# Reshaping a minibinder against a Paenibacillus Fur family regulator

The target was a Fur family transcriptional regulator from Paenibacillus, possibly a single domain of the full protein.

Target sequence: MNTADSIGKIKRLLAEQGYKLTPQREVTLQVLMDHKEDHLSAEEVYMLVKNRFPDIGLATVYRTLELLVELKVIVKVIFKDGVAHYDWRSEDNNHLSHRLVCSRCGHLHKISEDWLLEMEEKLYQEYGFRVLDHRLDFIGQYLVCQRGGHCQRECKEVS

The site was a largely helical surface that mixed nonpolar and charged side chains. The binder was a 67-residue miniprotein with three helices.

Starting binder sequence: GLTRREFRRLVRDAIRRALAALDPNDGYMTDEEFLRFLDAAARARGLDPRDARRDFRAFVRYDLSSQ

The predicted pose of the binder on its target:
């Protein structure tokens, strides 16, 4: 799916909730799309957006990020240092992928299997609670990173 | 100047204040407009608003100059 198709879809999602895809919101989306392999902080997004929209203020960027989280386009991940980062939501539109986040090197690994499906079924059967969405992120360290080294994206499995 | 941690806390407070005032539908705020919320956050913390603005402008200028 190219960038124009993705922006068109997001514009429709915004309109369904009564919001507009303003020029600054479109630039913010473009920055996120150009860095979809990164999990940018709000400050990093703001700096990149200012390159194309010099007058934009920090609060406006934050508001756009909040809207995109509400629309389930992106997900907010908070590291142990309290700094929020933003990542694209799984292309599996029905649920959010589980994530491993290394607190040392910042490597993010998305787990394709949804380990909470059985738990959701149990909540429905035992409590009559229908889960509409869930989020499960693990903040930790790969064993190769624990001694202060960087894993260079080779943290696959540790025996 | 402020430590990096205190600066982040200050900016976060200013953002919280600004978001409370921003029109949720189509609101837009420039950095110039944001400065008044930075002032309010600085005053609430017993900080000089002029120092807070200087640190914020340095933050913006540093990243823009590195592009």
């Amino acid at each position: 799916m190219n960038t124009a198709d993705s922006i068109g879809k997001i514009k429709r999602l915004l309109a369904e909730q009564g919001y507009k895809l303003t020029p600054q919101r479109e630039v913010t989306l473009q920055v996120l799309m150009d860095h979809k392999e990164d999990h940018l902080s709000a400050e990093e997004v703001y700096m990149l957006v200012k390159n194309r929209f010099p007058d934009i203020g920090l609060a406006t960027v934050y508001r756009t990020l909040e809207l995109l989280v509400e629309l389930k386009v992106i997900v907010k991940v908070i590291f142990k240092d309290g700094v929020a980062h933003y990542d694209w939501r799984s292309e599996d539109n029905n649920h959010l992928s589980h994530r491993l986040v290394c607190s040392r090197c910042g490597h993010l690994h998305k787990i394709s299997e949804d380990w909470l499906l059985e738990m959701e079924e149990k909540l429905y059967q035992e409590y009559g609670f229908r889960v509409l969405d869930h989020r499960l992120d693990f903040i930790g360290q790969y064993l190769v990173c624990q001694r202060g080294g960087h894993c260079q994206r080779e943290c696959k499995e540790v025996s | 100047g402020l430590t990096r941690r205190e600066f982040r806390r200050l900016v976060r407070d200013a953002i919280r204040r600004a978001l409370a005032a921003l029109d949720p539908n189509d609101g837009y705020m420039t950095d110039e407009e944001f400065l008044r919320f930075l002032d309010a956050a600085a005053r609430a913390r017993g900080l000089d608003p002029r120092d807070a603005r200087r640190d914020f402008r340095a933050f913006v200028r540093y990243d823009l100059s590195s592009q």

All structures and shifts in binding described here came from computation, not measurement. The starting design had no reliable predicted pose on the target. Each variant was built from, and compared with, the best design up to that point, called the incumbent. Every change was made in the binder.

## Helix 1 and its neighbors

Our calculations indicated that V11L and I15L together favored complex formation with the target. A defined pose emerged, with binder L11 resting against target L58 and binder L15 against target L58, A59 and Y62. Leucine reaches farther than valine and branches farther from the backbone than isoleucine, which may have suited this nonpolar patch. Neither change was tried alone, so they shared the credit. This variant became the incumbent.

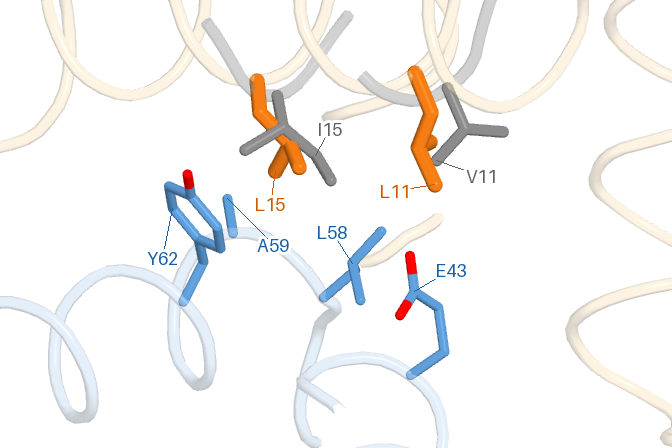
Binder changes V11L and I15L near target E43, L58, A59 and Y62, with old side chains gray, new ones orange and target residues blue. Only one of the repeated predictions is pictured each time, with dashes for its possible hydrogen bonds; the description keeps to bonds found in a majority of the models.

Following L19F, F56L, F59M and Y62F, the target was predicted to be bound about as well as by the incumbent. In helix 1, F19 extended the old contact with target R63 to target Y62 and E66. In helix 3, L56 settled against target L58, M59 left it while keeping target E43, and F62 met target Y46 and L58. Binder L11 and L15 both lost touch with target L58, however. Gains and losses apparently canceled, and the incumbent stayed.

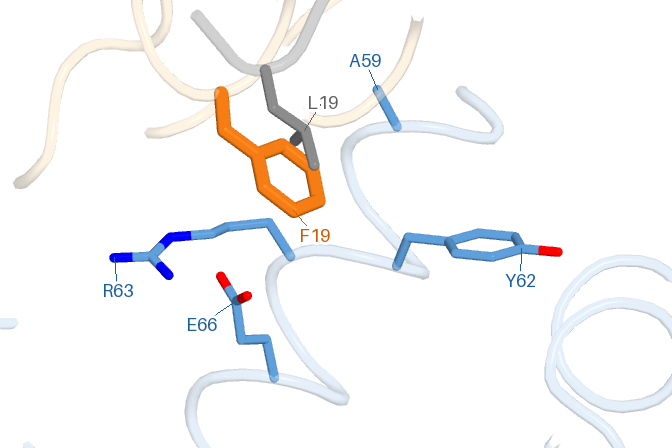
Binder L19F beside target A59, Y62, R63 and E66.

The L15R change seemed to hurt predicted binding badly. Leucine had nestled among target L58, A59 and Y62, whereas arginine left no dependable pose. Burying a long, charged side chain in that nonpolar patch was probably too costly, and the change was dropped.

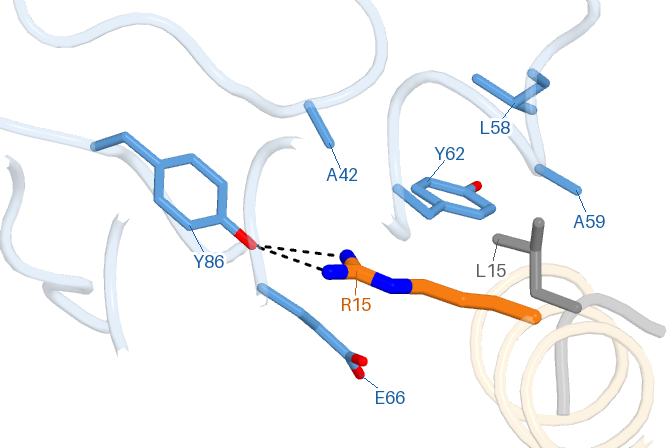
Binder L15R among target A42, L58, A59, Y62, E66 and Y86.

The combination of L11K, D31I, F59K and V60I was worth a look, because it severely impaired modeled binding. No credible pose remained, and the set was discarded. Lysines replaced binder L11 and F59, which had both leaned on target L58. In helix 2, binder D31 had formed a salt bridge with target K50 and hydrogen bonds to target Y46 and the L58 backbone, which isoleucine's side chain cannot make. Binder V60 had only grazed the target. The blame could not be assigned to one change.

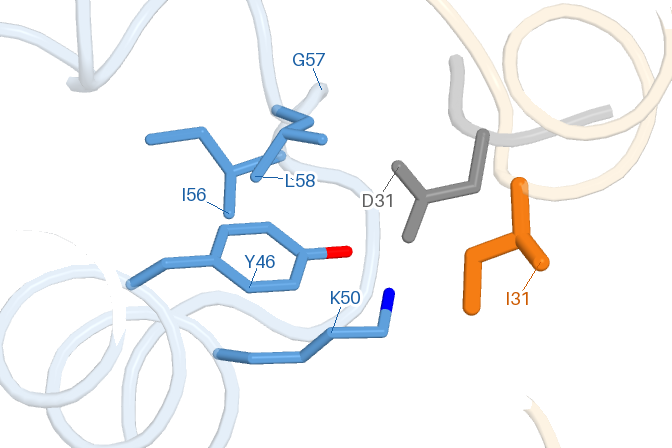
Binder D31I near target Y46, K50, I56, G57 and L58.

When L19K was introduced, the computed verdict for binding was impairment. Binder L19 had lain against target R63, and with lysine the pose became uncertain. Placing a positive charge beside arginine was a plausible cause, consistent with uncharged phenylalanine having been accommodated there. Leucine was retained.

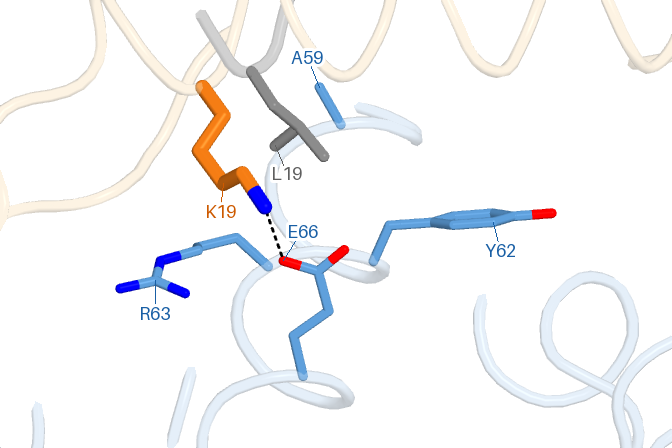
Binder L19K beside target A59, Y62, R63 and E66.

## The loop after helix 1 and the flanking helices

The effect of M29F on predicted target engagement was a large reduction. In the loop, the backbone of binder M29 had hydrogen-bonded to target T60, but phenylalanine gave no trustworthy pose and was rejected. A rigid ring may have crowded the loop away from the target, although the contacts alone did not establish this.

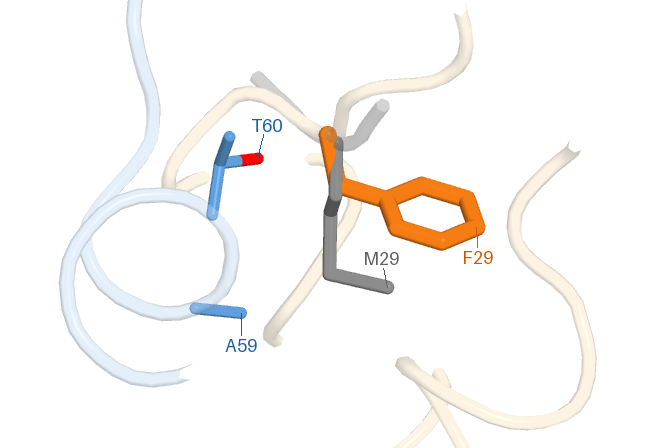
Binder M29F next to target A59 and T60.

The calculations suggested that G27T disfavored complex formation. Binder G27 had only brushed target Q24 and T60, so its contacts hardly explained why the pose became unreliable. Glycine permits backbone angles that threonine resists, and the loop may have needed that freedom. Glycine stayed.

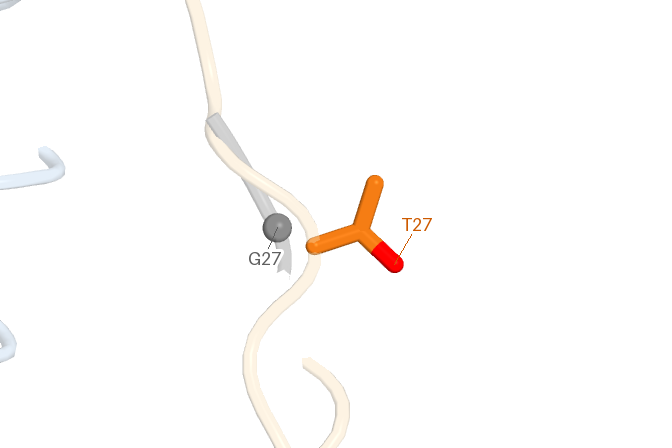
Binder G27T, with no target residue close enough to be drawn.

After A18E and F59Y, the target was expected to be bound less well than by the incumbent. Binder A18, in helix 1, had just reached target A59, while binder F59 had pressed against target E43 and L58. Both changes brought polar groups toward nonpolar surface, and either might have cost the design its well-defined pose. Neither was kept.

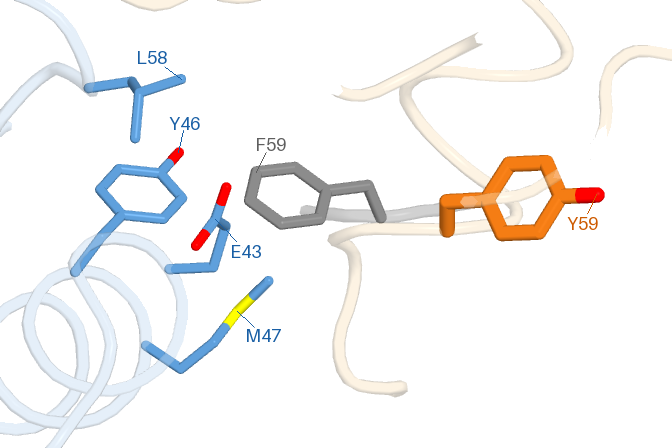
Binder F59Y, laid onto the earlier design's pose, near target E43, Y46, M47 and L58.

Together, D26L, Y28F, D31Y and F34Y appeared to do great harm to modeled binding. Leucine could not maintain binder D26's salt bridge with target K20, and phenylalanine lacked the hydroxyl with which binder Y28 could hydrogen-bond to the backbone of target D55 and I56. Bulky tyrosine replaced the compact polar D31, and binder F34, at the edge of target A59, gained a hydroxyl. No convincing pose survived, no single cause could be isolated, and the variant was set aside.

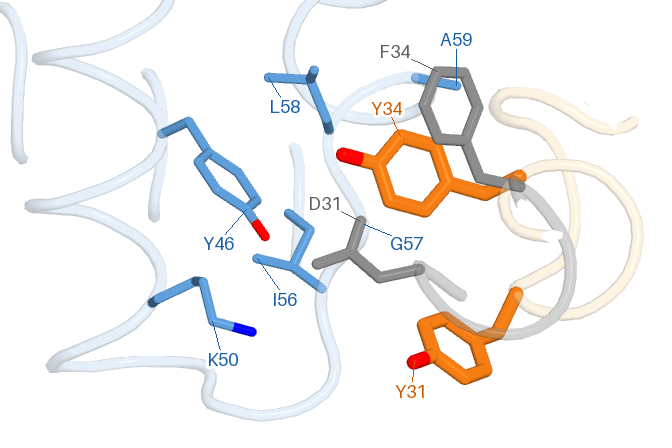
Binder D31Y and F34Y, laid onto the earlier design's pose, near target Y46, K50, I56, G57, L58 and A59.

The set L11F, A18R, D31E and F59L merited attention because it sharply weakened predicted binding, leaving the pose unresolved. Glutamate preserved the charge of binder D31, but its extra length may have misaligned the hydrogen bonds to target Y46 and L58. Arginine also added bulk near target A59, and binder positions 11 and 59 changed shape against target L58. Any of these could have contributed, and none was carried forward.

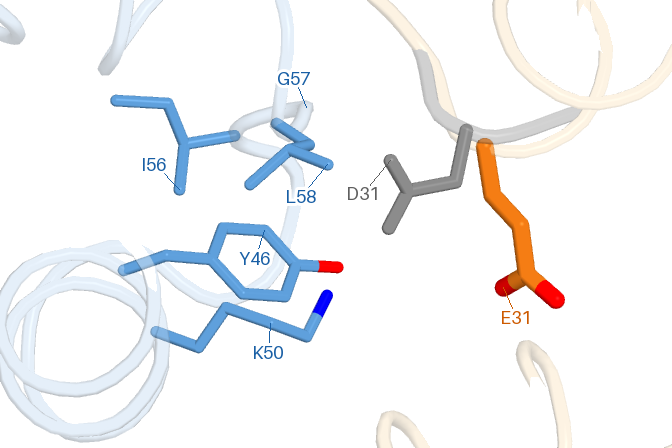
Binder D31E, laid onto the earlier design's pose, near target Y46, K50, I56, G57 and L58.

With R8P and V60L in place, the model's verdict was poorer binding. Binder R8 had formed a salt bridge with target E43 and rested on target V83. Proline gave up that charge and could also have distorted helix 1. This seemed a likelier reason for losing a firm pose than enlarging binder V60, which only skimmed target Y46, M47 and K50, but the two were not separated. The incumbent stood.

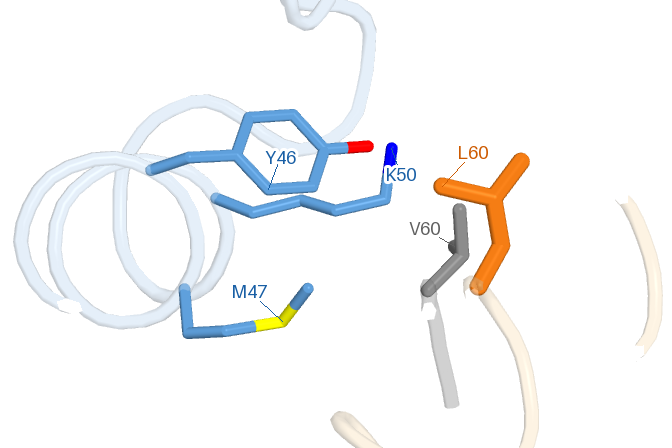
Binder V60L beside target Y46, M47 and K50.

## Around the start of helix 2

Under T30S, computed target engagement was comparable to the incumbent's. Binder T30 had lightly touched target D55 and G57, and serine kept only the slight contact with G57, while binder D26 added packing against target K20. The threonine methyl group apparently mattered little, and the change was not adopted.

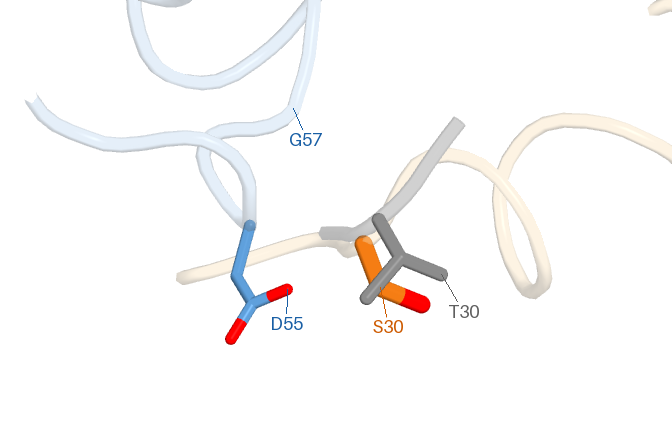
Binder T30S near target D55 and G57.

Our calculations indicated that D31N strongly favored complex formation. Asparagine kept aspartate's hydrogen bonds to target Y46 and the L58 backbone, along with its packing on target G57, but surrendered the salt bridge with target K50. Elsewhere, the backbone of binder V60 gained a hydrogen bond to target K50, and binder Y28 lost its bond to the backbone of target D55. A neutral amide of nearly the same shape may have been cheaper to bury than a carboxylate, while freeing the lysine for another partner. This variant became the incumbent.

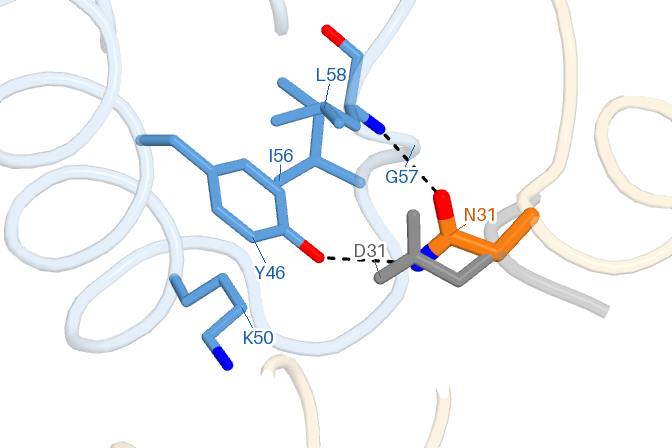
Binder D31N among target Y46, K50, I56, G57 and L58.

## The nonpolar patch and its rim

Following L11F, L15I, P24E and M29L, the target was predicted to be held less well than by the incumbent. The pose shifted. Binder F11 reached target Y62 as well as L58, but binder I15 retained only target A59. In the loop, E24 lost proline's faint contacts, and L29 kept the backbone bond to target T60 without methionine's packing on target A59. A new salt bridge from binder D23 to target R63 and packing of binder F34 on target A59 apparently did not compensate. The set was rejected.

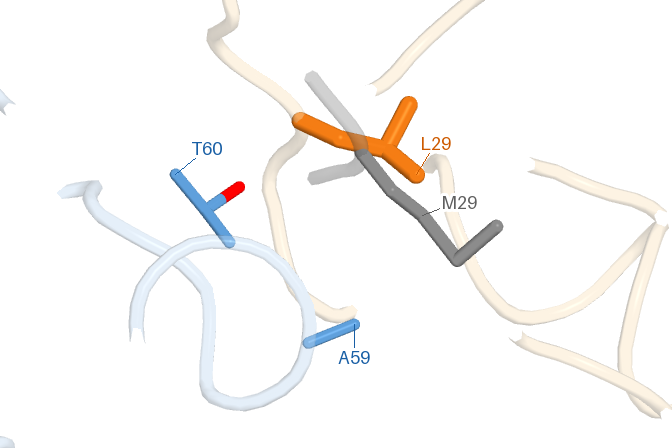
Binder M29L next to target A59 and T60.

As a group, L22M, R36P, D63G and S65P seemed to help predicted binding. In the loop after helix 1, M22 kept leucine's contact with target R63 and also reached target A59, perhaps through its longer, flexible side chain. Binder positions 36 and 65 made no persistent target contact before or after. Near the binder's C terminus, G63 loosened aspartate's contact with target M47, and L64 came to rest on target E43. Binder F59 also left target M47. No change could be credited individually, and all four passed into the new incumbent.

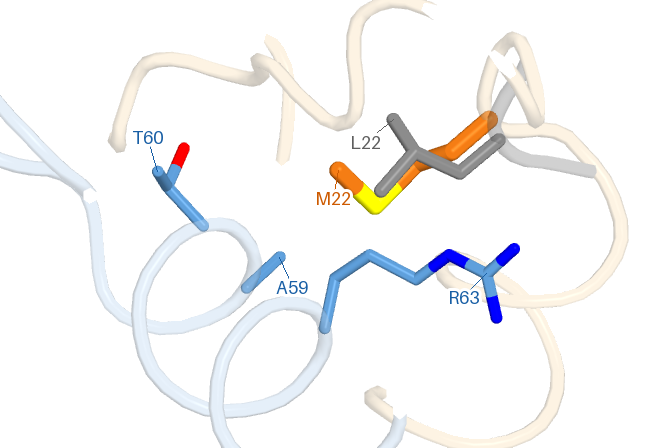
Binder L22M near target A59, T60 and R63.

L15V was worth examining because it left modeled binding essentially unmoved. Valine still touched target L58 and Y62, though no longer A59. Binder R12 gained a hydrogen bond to the backbone of target G82, while binder N25 lost its backbone bond to target R25. The patch apparently tolerated a smaller nonpolar residue, but leucine was kept.

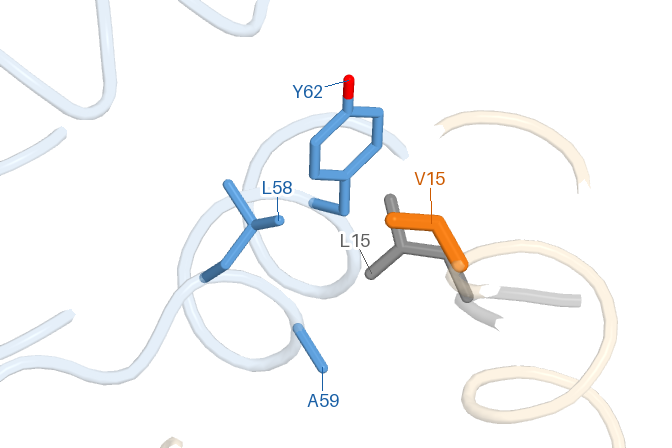
Binder L15V against target L58, A59 and Y62.

## What the predictions favored

The best design overall carried V11L, I15L, L22M, D31N, R36P, D63G and S65P. It had a confidently modeled interface and was predicted to bind far better than the starting design.

Final binder sequence: GLTRREFRRLLRDALRRALAAMDPNDGYMTNEEFLPFLDAAARARGLDPRDARRDFRAFVRYGLPSQ

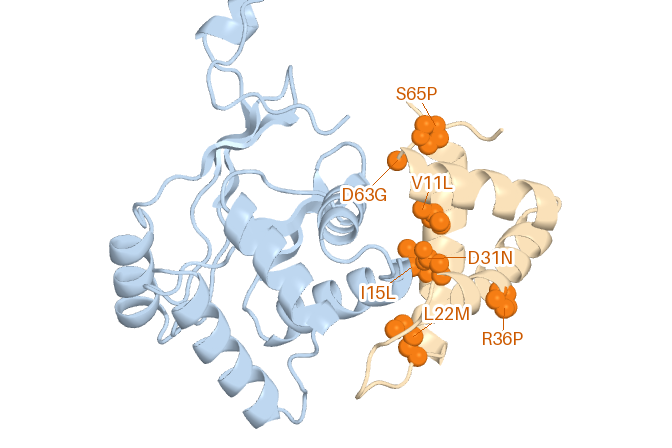
The whole final complex, with the target pale blue, the binder pale orange and side chains that differ from the start shown as orange spheres.

The predictions favored nonpolar cover over target L58, A59 and Y62. Binder L11, L15, F34 and F59 surrounded target L58, with valine also acceptable at position 15, while binder L19 and M22 extended the cover to target R63. At binder position 31, they favored a short, neutral amide that hydrogen-bonded to target Y46 and the L58 backbone. Binder R8 supplied a positive partner for target E43, and the backbones of binder N25, M29 and V60 bonded to target R25, T60 and K50, respectively.

The clearest things to avoid in the binder were positive charge at positions 15 and 19, an aromatic ring in place of M29, and threonine in place of G27. Longer or nonpolar residues at position 31 and proline at position 8 also looked unfavorable, although they were tried only alongside other changes.